Fitting a nanobody to an acidic face of a helical bundle

A helical surface rich in glutamate and aspartate poses a chemical problem. Its carboxylates are comfortable in water, so a binder that covers them must offer replacement partners, while also fitting the nonpolar side chains between them. The target here was a bacterial four helix bundle protein with such a surface, and the binder was a nanobody of 122 residues.

Target sequence: MKEKLKKRTQTFAIDCGYLCSRFPATREYDAYCRQLIRCAASVGANYRAACRAKSDADFLNKLKIVEEEADESMYFLEILLIISQKEHQEIKRLLQEANELLSIIVASINTVRKRIKDKK

Starting nanobody: QVQLQESGGGLVQAGGSLRLSCAASGTTVSRNTMGWYRQAPGKEREFVATIRIAGYTYYADSVKGRFTISRDNAKNTVYLQMNSLKPEDTAVYYCAVSSRPGIGRAENYPYWGQGTQVTVSS

This is the structural model for those sequences.
């Protein structure tokens, strides 16, 4: 599961970059695309850091960072979907992918929180 | 100012259905993240469902497949359709709104309704 998700989050970031390359270099697209690329890359980077966690508490904290970056990636994709006149099919595909990634991370957070609470 | 008013709660038998409504004023439901949370006596408020500005939805595992969040932009209202209700679904249900995304964590929602009681009897 961990290795599949490492690859999946990396692919998500790469695809967000490809999407952004198809938009014009205007003020608003430059700003939103730069933020999307940052957030999308951070999802995978922080997931890999979570996989190296030394404790359940460390793992939980790092997963919360992954959750925040995935959530922010969806936000910028949603903005692009609203403002763009093109690429809607790809934006919707990436939104669905980001939503699935976010759901996996939230489920993992809930599982780890319960495990920590049960040990107390 | 932002105001959220929940309605549609009540007493229902296990296996039954209820539809909760959250009427919003001072904010636009289609331009914000809207969420449903619940709190049973003696427990912390827990996440139920979220609908995002682009219409994507997310659910707590405990309600997935049974509950559906939706919205009617013309009425500025968010709904929670609750099917196959169980006694453990008994709680006060709260509507919440945020301009920031924040599924799963109540601290990301600055505005809340007063709540509506749902009681599921066996």
């Amino acid at each position: 599961m961990k290795e599949k998700l490492k690859k999946r989050t990396q692919t998500f970031a790469i695809d967000c970059g490809y999407l952004c390359s198809r938009f014009p270099a205007t003020r608003e697209y430059d700003a939103y695309c730069r933020q999307l690329i940052r957030c999308a890359a951070s999802v995978g980077a922080n997931y890999r850091a979570a996989c190296r966690a030394k404790s359940d508490a460390d793992f939980l904290n790092k997963l919360k960072i992954v959750e925040e970056e995935a959530d922010e990636s969806m936000y910028f994709l949603e903005i692009l979907l609203i403002i763009s006149q093109k690429e809607h099919q790809e934006i919707k595909r990436l939104l669905q992918e980001a939503n699935e990634l976010l759901s996996i991370i939230v489920a993992s957070i809930n599982t780890v929180r319960k495990r920590i609470k049960d040990k107390k | 100012q932002v105001q959220l008013q929940e309605s549609g709660g009540g007493l229902v038998q296990a296996g039954g259905s209820l539809r909760l409504s959250c009427a919003a004023s001072g904010t636009t439901v289609s331009r914000n993240t809207m969420g449903w949370y619940r709190q049973a006596p003696g427990k912390e408020r827990e996440f139920v469902a979220t609908i995002r500005i682009a219409g994507y939805t997310y659910y707590a595992d405990s309600v997935k497949g049974r509950f559906t969040i939706s919205r009617d932009n013309a009425k500025n209202t968010v709904y929670l359709q609750m099917n196959s209700l169980k006694p453990e679904d008994t709680a006060v249900y709260y509507c919440a709104v945020s301009s920031r995304p924040g599924i799963g964590r109540a601290e990301n929602y600055p505005y809340w309704g007063q709540g509506t009681q749902v009681t599921v009897s066996s």

All structures came from modelling, and the effects on binding were predicted by scoring those models, not measured. Residues are numbered sequentially along each chain, without an antibody numbering scheme. Each candidate was built on, and compared with, the best design so far, called the template. The first template was the starting nanobody, which the models could not place reliably on the target.

The first candidate changed arginine 52 to glycine and isoleucine 53 to leucine in the nanobody's CDR2 loop, and arginine 105 to valine in CDR3. Where these edits were made, predicted affinity slipped. Neither design had a dependable binding position, so contacts offered no explanation. Removing two positive charges may have been costly against an acidic surface, but the three edits could not be judged separately.

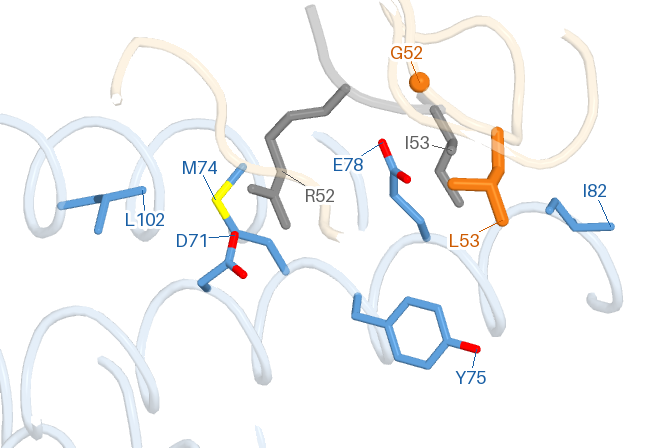
Arginine 52 to glycine and isoleucine 53 to leucine are shown near target Asp71, Met74, Tyr75 and Glu78, with old side chains gray, new ones orange and target residues blue. Here and below, any dashes link polar atoms that lie close in one sampled model; a bond that most other predictions lack is treated as absent in the text.

Upon changing proline 101 to phenylalanine in CDR3, the complex was predicted to form about as readily as before. The candidate did take up a defined position, with the new ring against target Asp71 and Glu72. An aromatic ring cannot compensate for their charges, which may be why this brought no advantage. The edit was not kept.

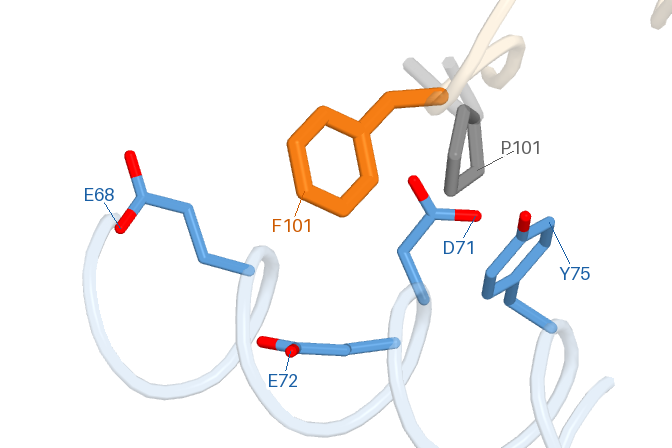
Proline 101 to phenylalanine is shown with target Glu68, Asp71, Glu72 and Tyr75.

Engineered into the template, tyrosine 56 to histidine in CDR2 loosened the modelled binding. Histidine offers a smaller, more polar ring, but with no trustworthy placement before or after, the loss could not be traced to a contact. Tyr56 stayed.

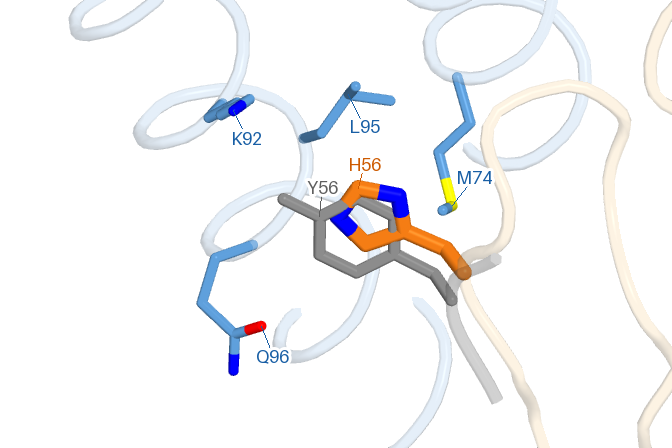
Tyrosine 56 to histidine is shown with target Met74, Lys92, Leu95 and Gln96.

The variant changing tyrosine 58 to methionine, also in CDR2, was predicted to gain affinity. The nanobody now settled into a definite position, with Met58 lying against target Leu102, Ser103 and Val106. A flexible, nonpolar side chain plausibly suited this largely hydrophobic patch, although the uncertain starting model could not show what tyrosine had lacked. This candidate became the template.

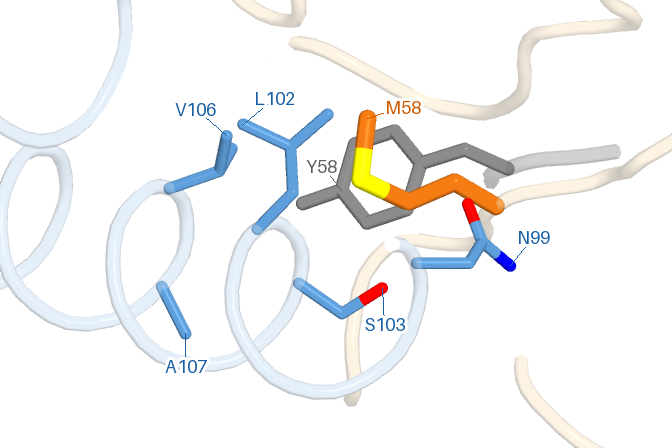
Tyrosine 58 to methionine is shown with target Asn99, Leu102, Ser103 and Val106.

Arginine 52 to lysine gave a worse binder in the prediction. In the template, this CDR2 arginine formed salt bridges with target Asp71 and Glu78, donated a hydrogen bond to the Asp71 backbone and rested on Met74. With lysine, the placement became uncertain. Since the charge was unchanged, the site probably needed arginine's reach and its broad guanidinium group, which can serve several acceptors at once. Arg52 remained.

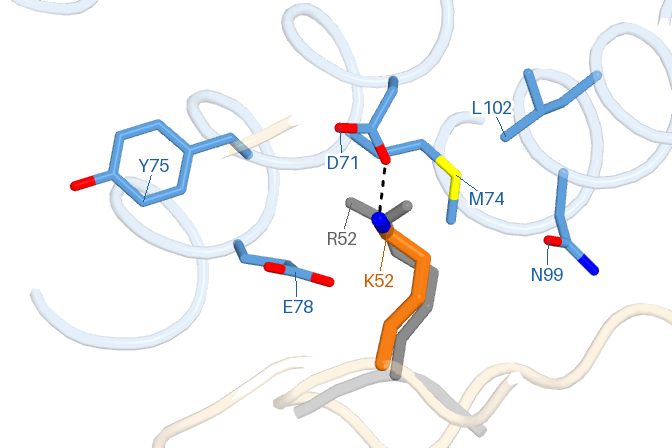
Arginine 52 to lysine is shown with target Asp71, Met74, Tyr75 and Glu78.

With glycine 102 changed to alanine in CDR3, the nanobody was expected to bind much as before. The glycine backbone had hydrogen bonded to target Asp71, whereas alanine only grazed that residue. The weaker contact carried no evident penalty, and the template kept its glycine.

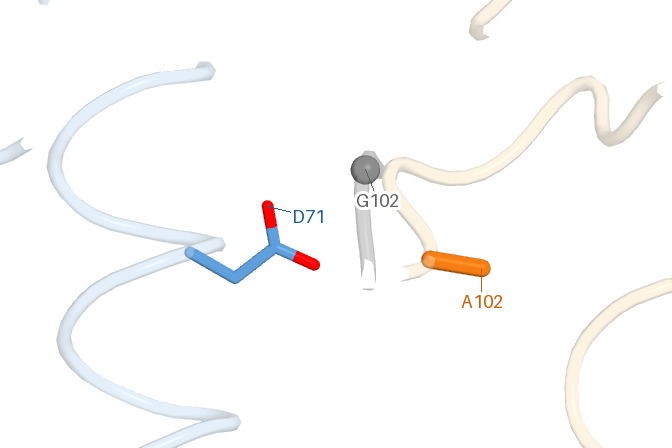
Glycine 102 to alanine is shown beside target Asp71.

Where arginine 105 was changed to lysine in CDR3, computed affinity fell. Arginine had lain against target Lys64 and Glu67 and formed salt bridges with both Glu67 and Glu68. Lysine held on to Glu67 alone. The narrower set of contacts may have caused the loss in this template, and the edit was dropped.

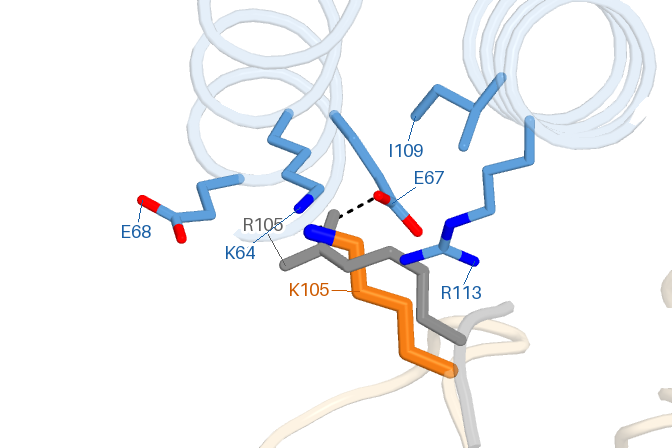
Arginine 105 to lysine is shown with target Lys64, Glu67 and Glu68.

Upon changing arginine 105 to histidine, the modelled complex formed about as readily as the template's. Both salt bridges disappeared, but histidine hydrogen bonded to target Glu67 and Arg113 and leaned on Glu67 and Ile109. These contacts apparently made up the difference, suggesting that a full positive charge was not essential here. The template was unchanged.

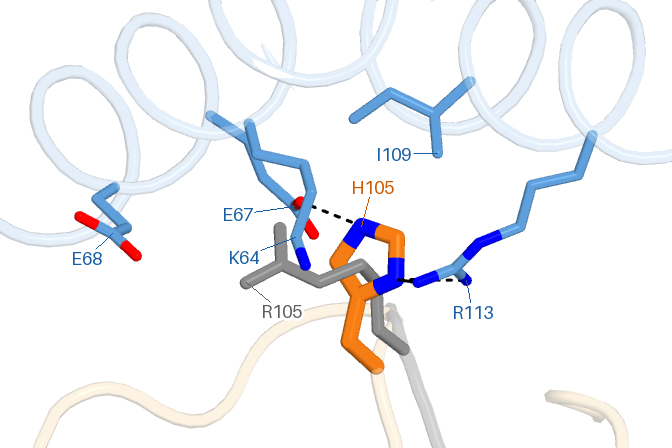
Arginine 105 to histidine is shown with target Glu67, Glu68, Ile109 and Arg113.

Engineered together into the template, tyrosine 56 to phenylalanine, isoleucine 103 to aspartate and arginine 105 to lysine roughly preserved predicted binding. Phe56 retained tyrosine's contacts with target Met74, Leu95 and Gln96 and added Asn99. In CDR3, Ile103 had rested on target Asp71, but its acidic replacement only brushed Glu67, and Lys105 found no lasting partner. Meanwhile the nanobody shifted, bringing its Pro101 onto target Val106 and its Gly102 backbone into hydrogen bonds with target Glu67 and Arg113. Gains and losses may have cancelled, and none of the edits was kept.

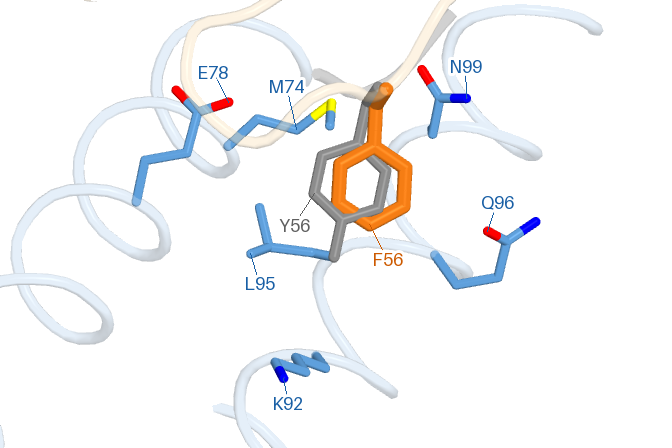
Tyrosine 56 to phenylalanine is shown with target Met74, Leu95, Gln96 and Asn99.

The variant changing arginine 52 to tyrosine was predicted to lose a great deal of affinity. It no longer had a reliable position on the target. A neutral ring cannot reproduce arginine's salt bridges to target Asp71 and Glu78, and the drop, steeper than with lysine, suggested that charge and shape both mattered. Arg52 stayed.

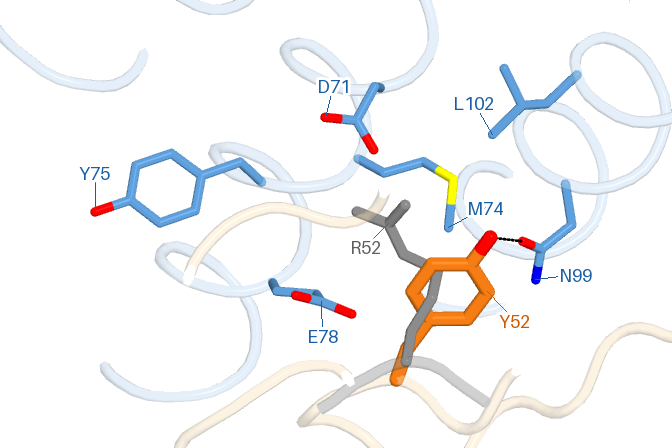
Arginine 52 to tyrosine is shown with target Asp71, Met74, Tyr75 and Glu78.

Tyrosine 56 to isoleucine made no real difference to computed binding. Isoleucine still covered target Met74 and Leu95, trading Gln96 for Asn99. Elsewhere, nanobody Glu44 gained a salt bridge to target Lys117 and nanobody Ile53 reached target Glu78, while Met58 lost touch with target Val106. Position 56 seemed to need nonpolar bulk more than a ring, which would also fit the histidine result. The template stood.

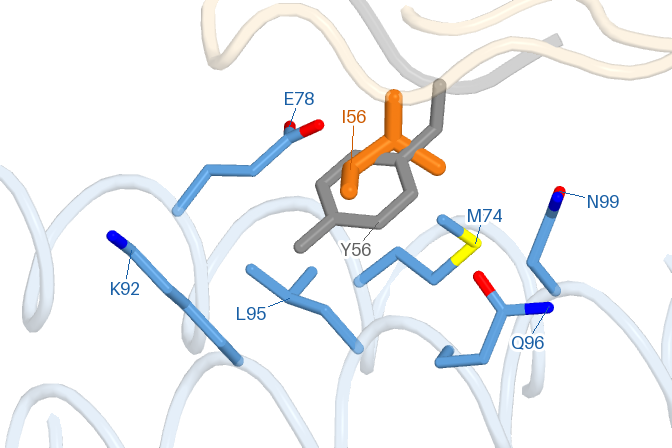
Tyrosine 56 to isoleucine is shown with target Met74, Leu95, Gln96 and Asn99.

With glycine 102 to tryptophan, isoleucine 103 to methionine and glutamate 107 to serine, all in CDR3, the nanobody was expected to bind about as avidly as the template. Trp102 kept the backbone hydrogen bond to target Asp71, added a hydrogen bond to Glu67 and covered Leu102 and Val106. However, Met103 made only glancing contact with target Glu67 and Asp71, and Arg105 no longer lay against Glu67. Position 107 had no stable contact either way. The extra surface brought no net benefit, and the candidate was set aside.

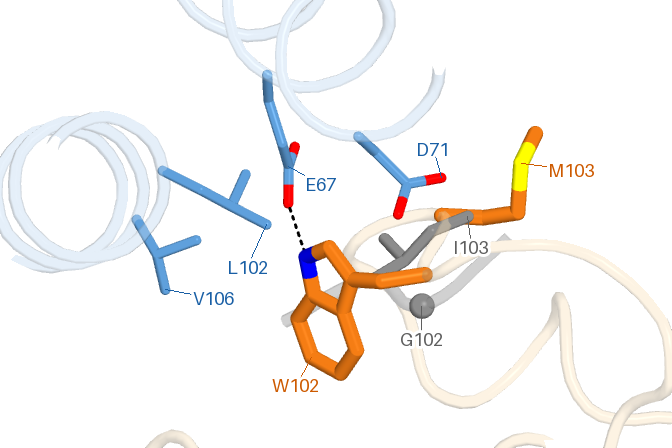
Glycine 102 to tryptophan and isoleucine 103 to methionine are shown with target Glu67, Asp71, Leu102 and Val106.

Where isoleucine 103 was changed to alanine, predicted affinity climbed. Isoleucine had pressed on the charged target Asp71, whereas alanine sat against target Leu102. Shedding the branched side chain may have let the loop settle onto a better matched, nonpolar partner. This candidate, carrying Met58 and Ala103, became the template.

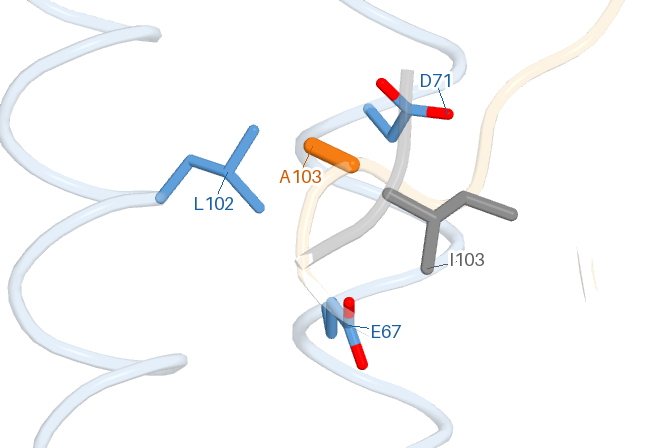
Isoleucine 103 to alanine is shown with target Glu67, Asp71 and Leu102.

Upon changing methionine 58 back to tyrosine, alanine 103 to tyrosine and arginine 105 to lysine, the complex was predicted to form more readily. Tyr58 gave up methionine's contacts with target Ser103 and Val106, but stayed on Leu102 and hydrogen bonded to Asn99. Tyr103 spanned target Leu102 and Asp71, so smallness was evidently not required there. Lys105 kept only the salt bridge to target Glu68.

The surrounding loops adjusted too. The nanobody's Ala54 backbone gained a hydrogen bond to target Glu78, and Tyr56 bonded to both the side chain and backbone of target Gln96. Backbone hydrogen bonds from nanobody Thr57 to target Asn99 and from nanobody Gly104 to target Glu67 were lost. No single edit could take the credit, and since Tyr58 and Lys105 had each been the poorer choice earlier, their value probably depended on their neighbours. All three edits entered the template.

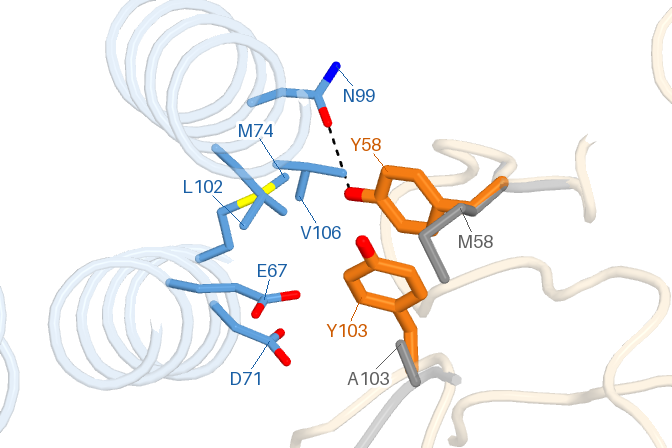
Methionine 58 to tyrosine and alanine 103 to tyrosine are shown with target Asp71, Asn99 and Leu102, the old binder laid onto the new pose.

Engineered into this template, tyrosine 58 to asparagine greatly loosened the modelled binding. Tyrosine had both covered target Leu102 and hydrogen bonded to Asn99, and without it the nanobody's placement became unreliable. Asparagine can form hydrogen bonds but is short and polar. Because methionine had also served here, the likely deficit was reach and nonpolar surface. The edit was discarded.

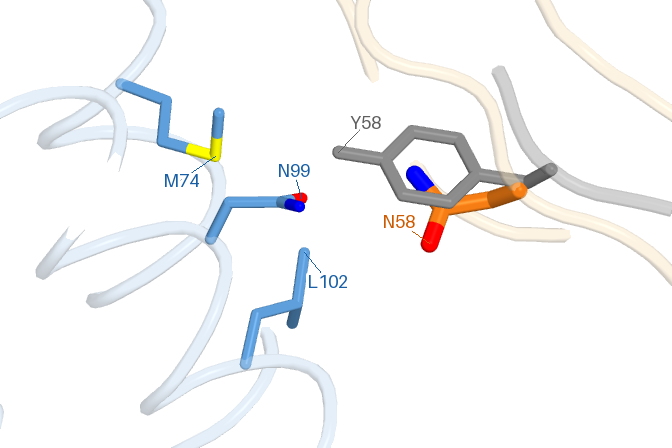
Tyrosine 58 to asparagine is shown with target Met74, Asn99 and Leu102.

The best design overall was therefore the template with Tyr58, Tyr103 and Lys105. It differed from the start only by isoleucine 103 to tyrosine and arginine 105 to lysine, yet its predicted binding was far better, with moderate confidence in the modelled interface.

Final nanobody: QVQLQESGGGLVQAGGSLRLSCAASGTTVSRNTMGWYRQAPGKEREFVATIRIAGYTYYADSVKGRFTISRDNAKNTVYLQMNSLKPEDTAVYYCAVSSRPGYGKAENYPYWGQGTQVTVSS

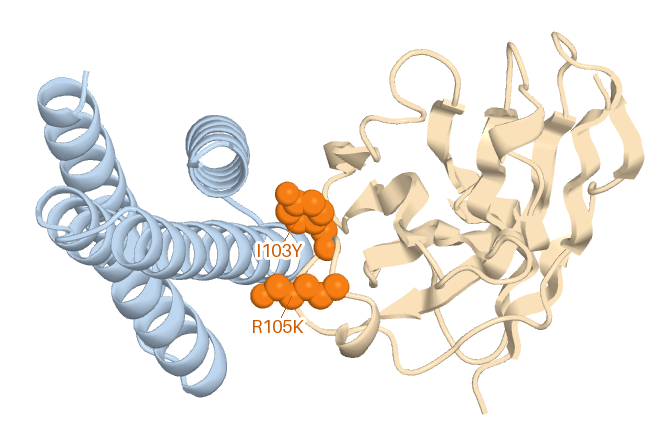
The whole final complex is shown with the target pale blue, the binder pale orange and side chains that differ from the start as orange spheres.

Against this target, the predictions favored an arginine at binder position 52, bridging target Asp71 and Glu78. They favored sizeable, largely nonpolar side chains at 56, over target Met74 and Leu95, and at 58, over target Leu102, with tyrosine adding hydrogen bonds at both. At 103 they preferred a residue that reached target Leu102, as alanine and tyrosine did. Position 105 suited a hydrogen bond donor facing target Glu67 or Glu68, the best choice depending on the rest of the design. Backbone hydrogen bonds from binder Ala54, Ser99 and Gly102 to target Glu78, Tyr75 and Asp71, respectively, rounded out the interface. The predictions argued against replacing Arg52, even with lysine, and against smaller polar residues at 56 or 58, and they showed no reward for extra bulk at 101 or 102.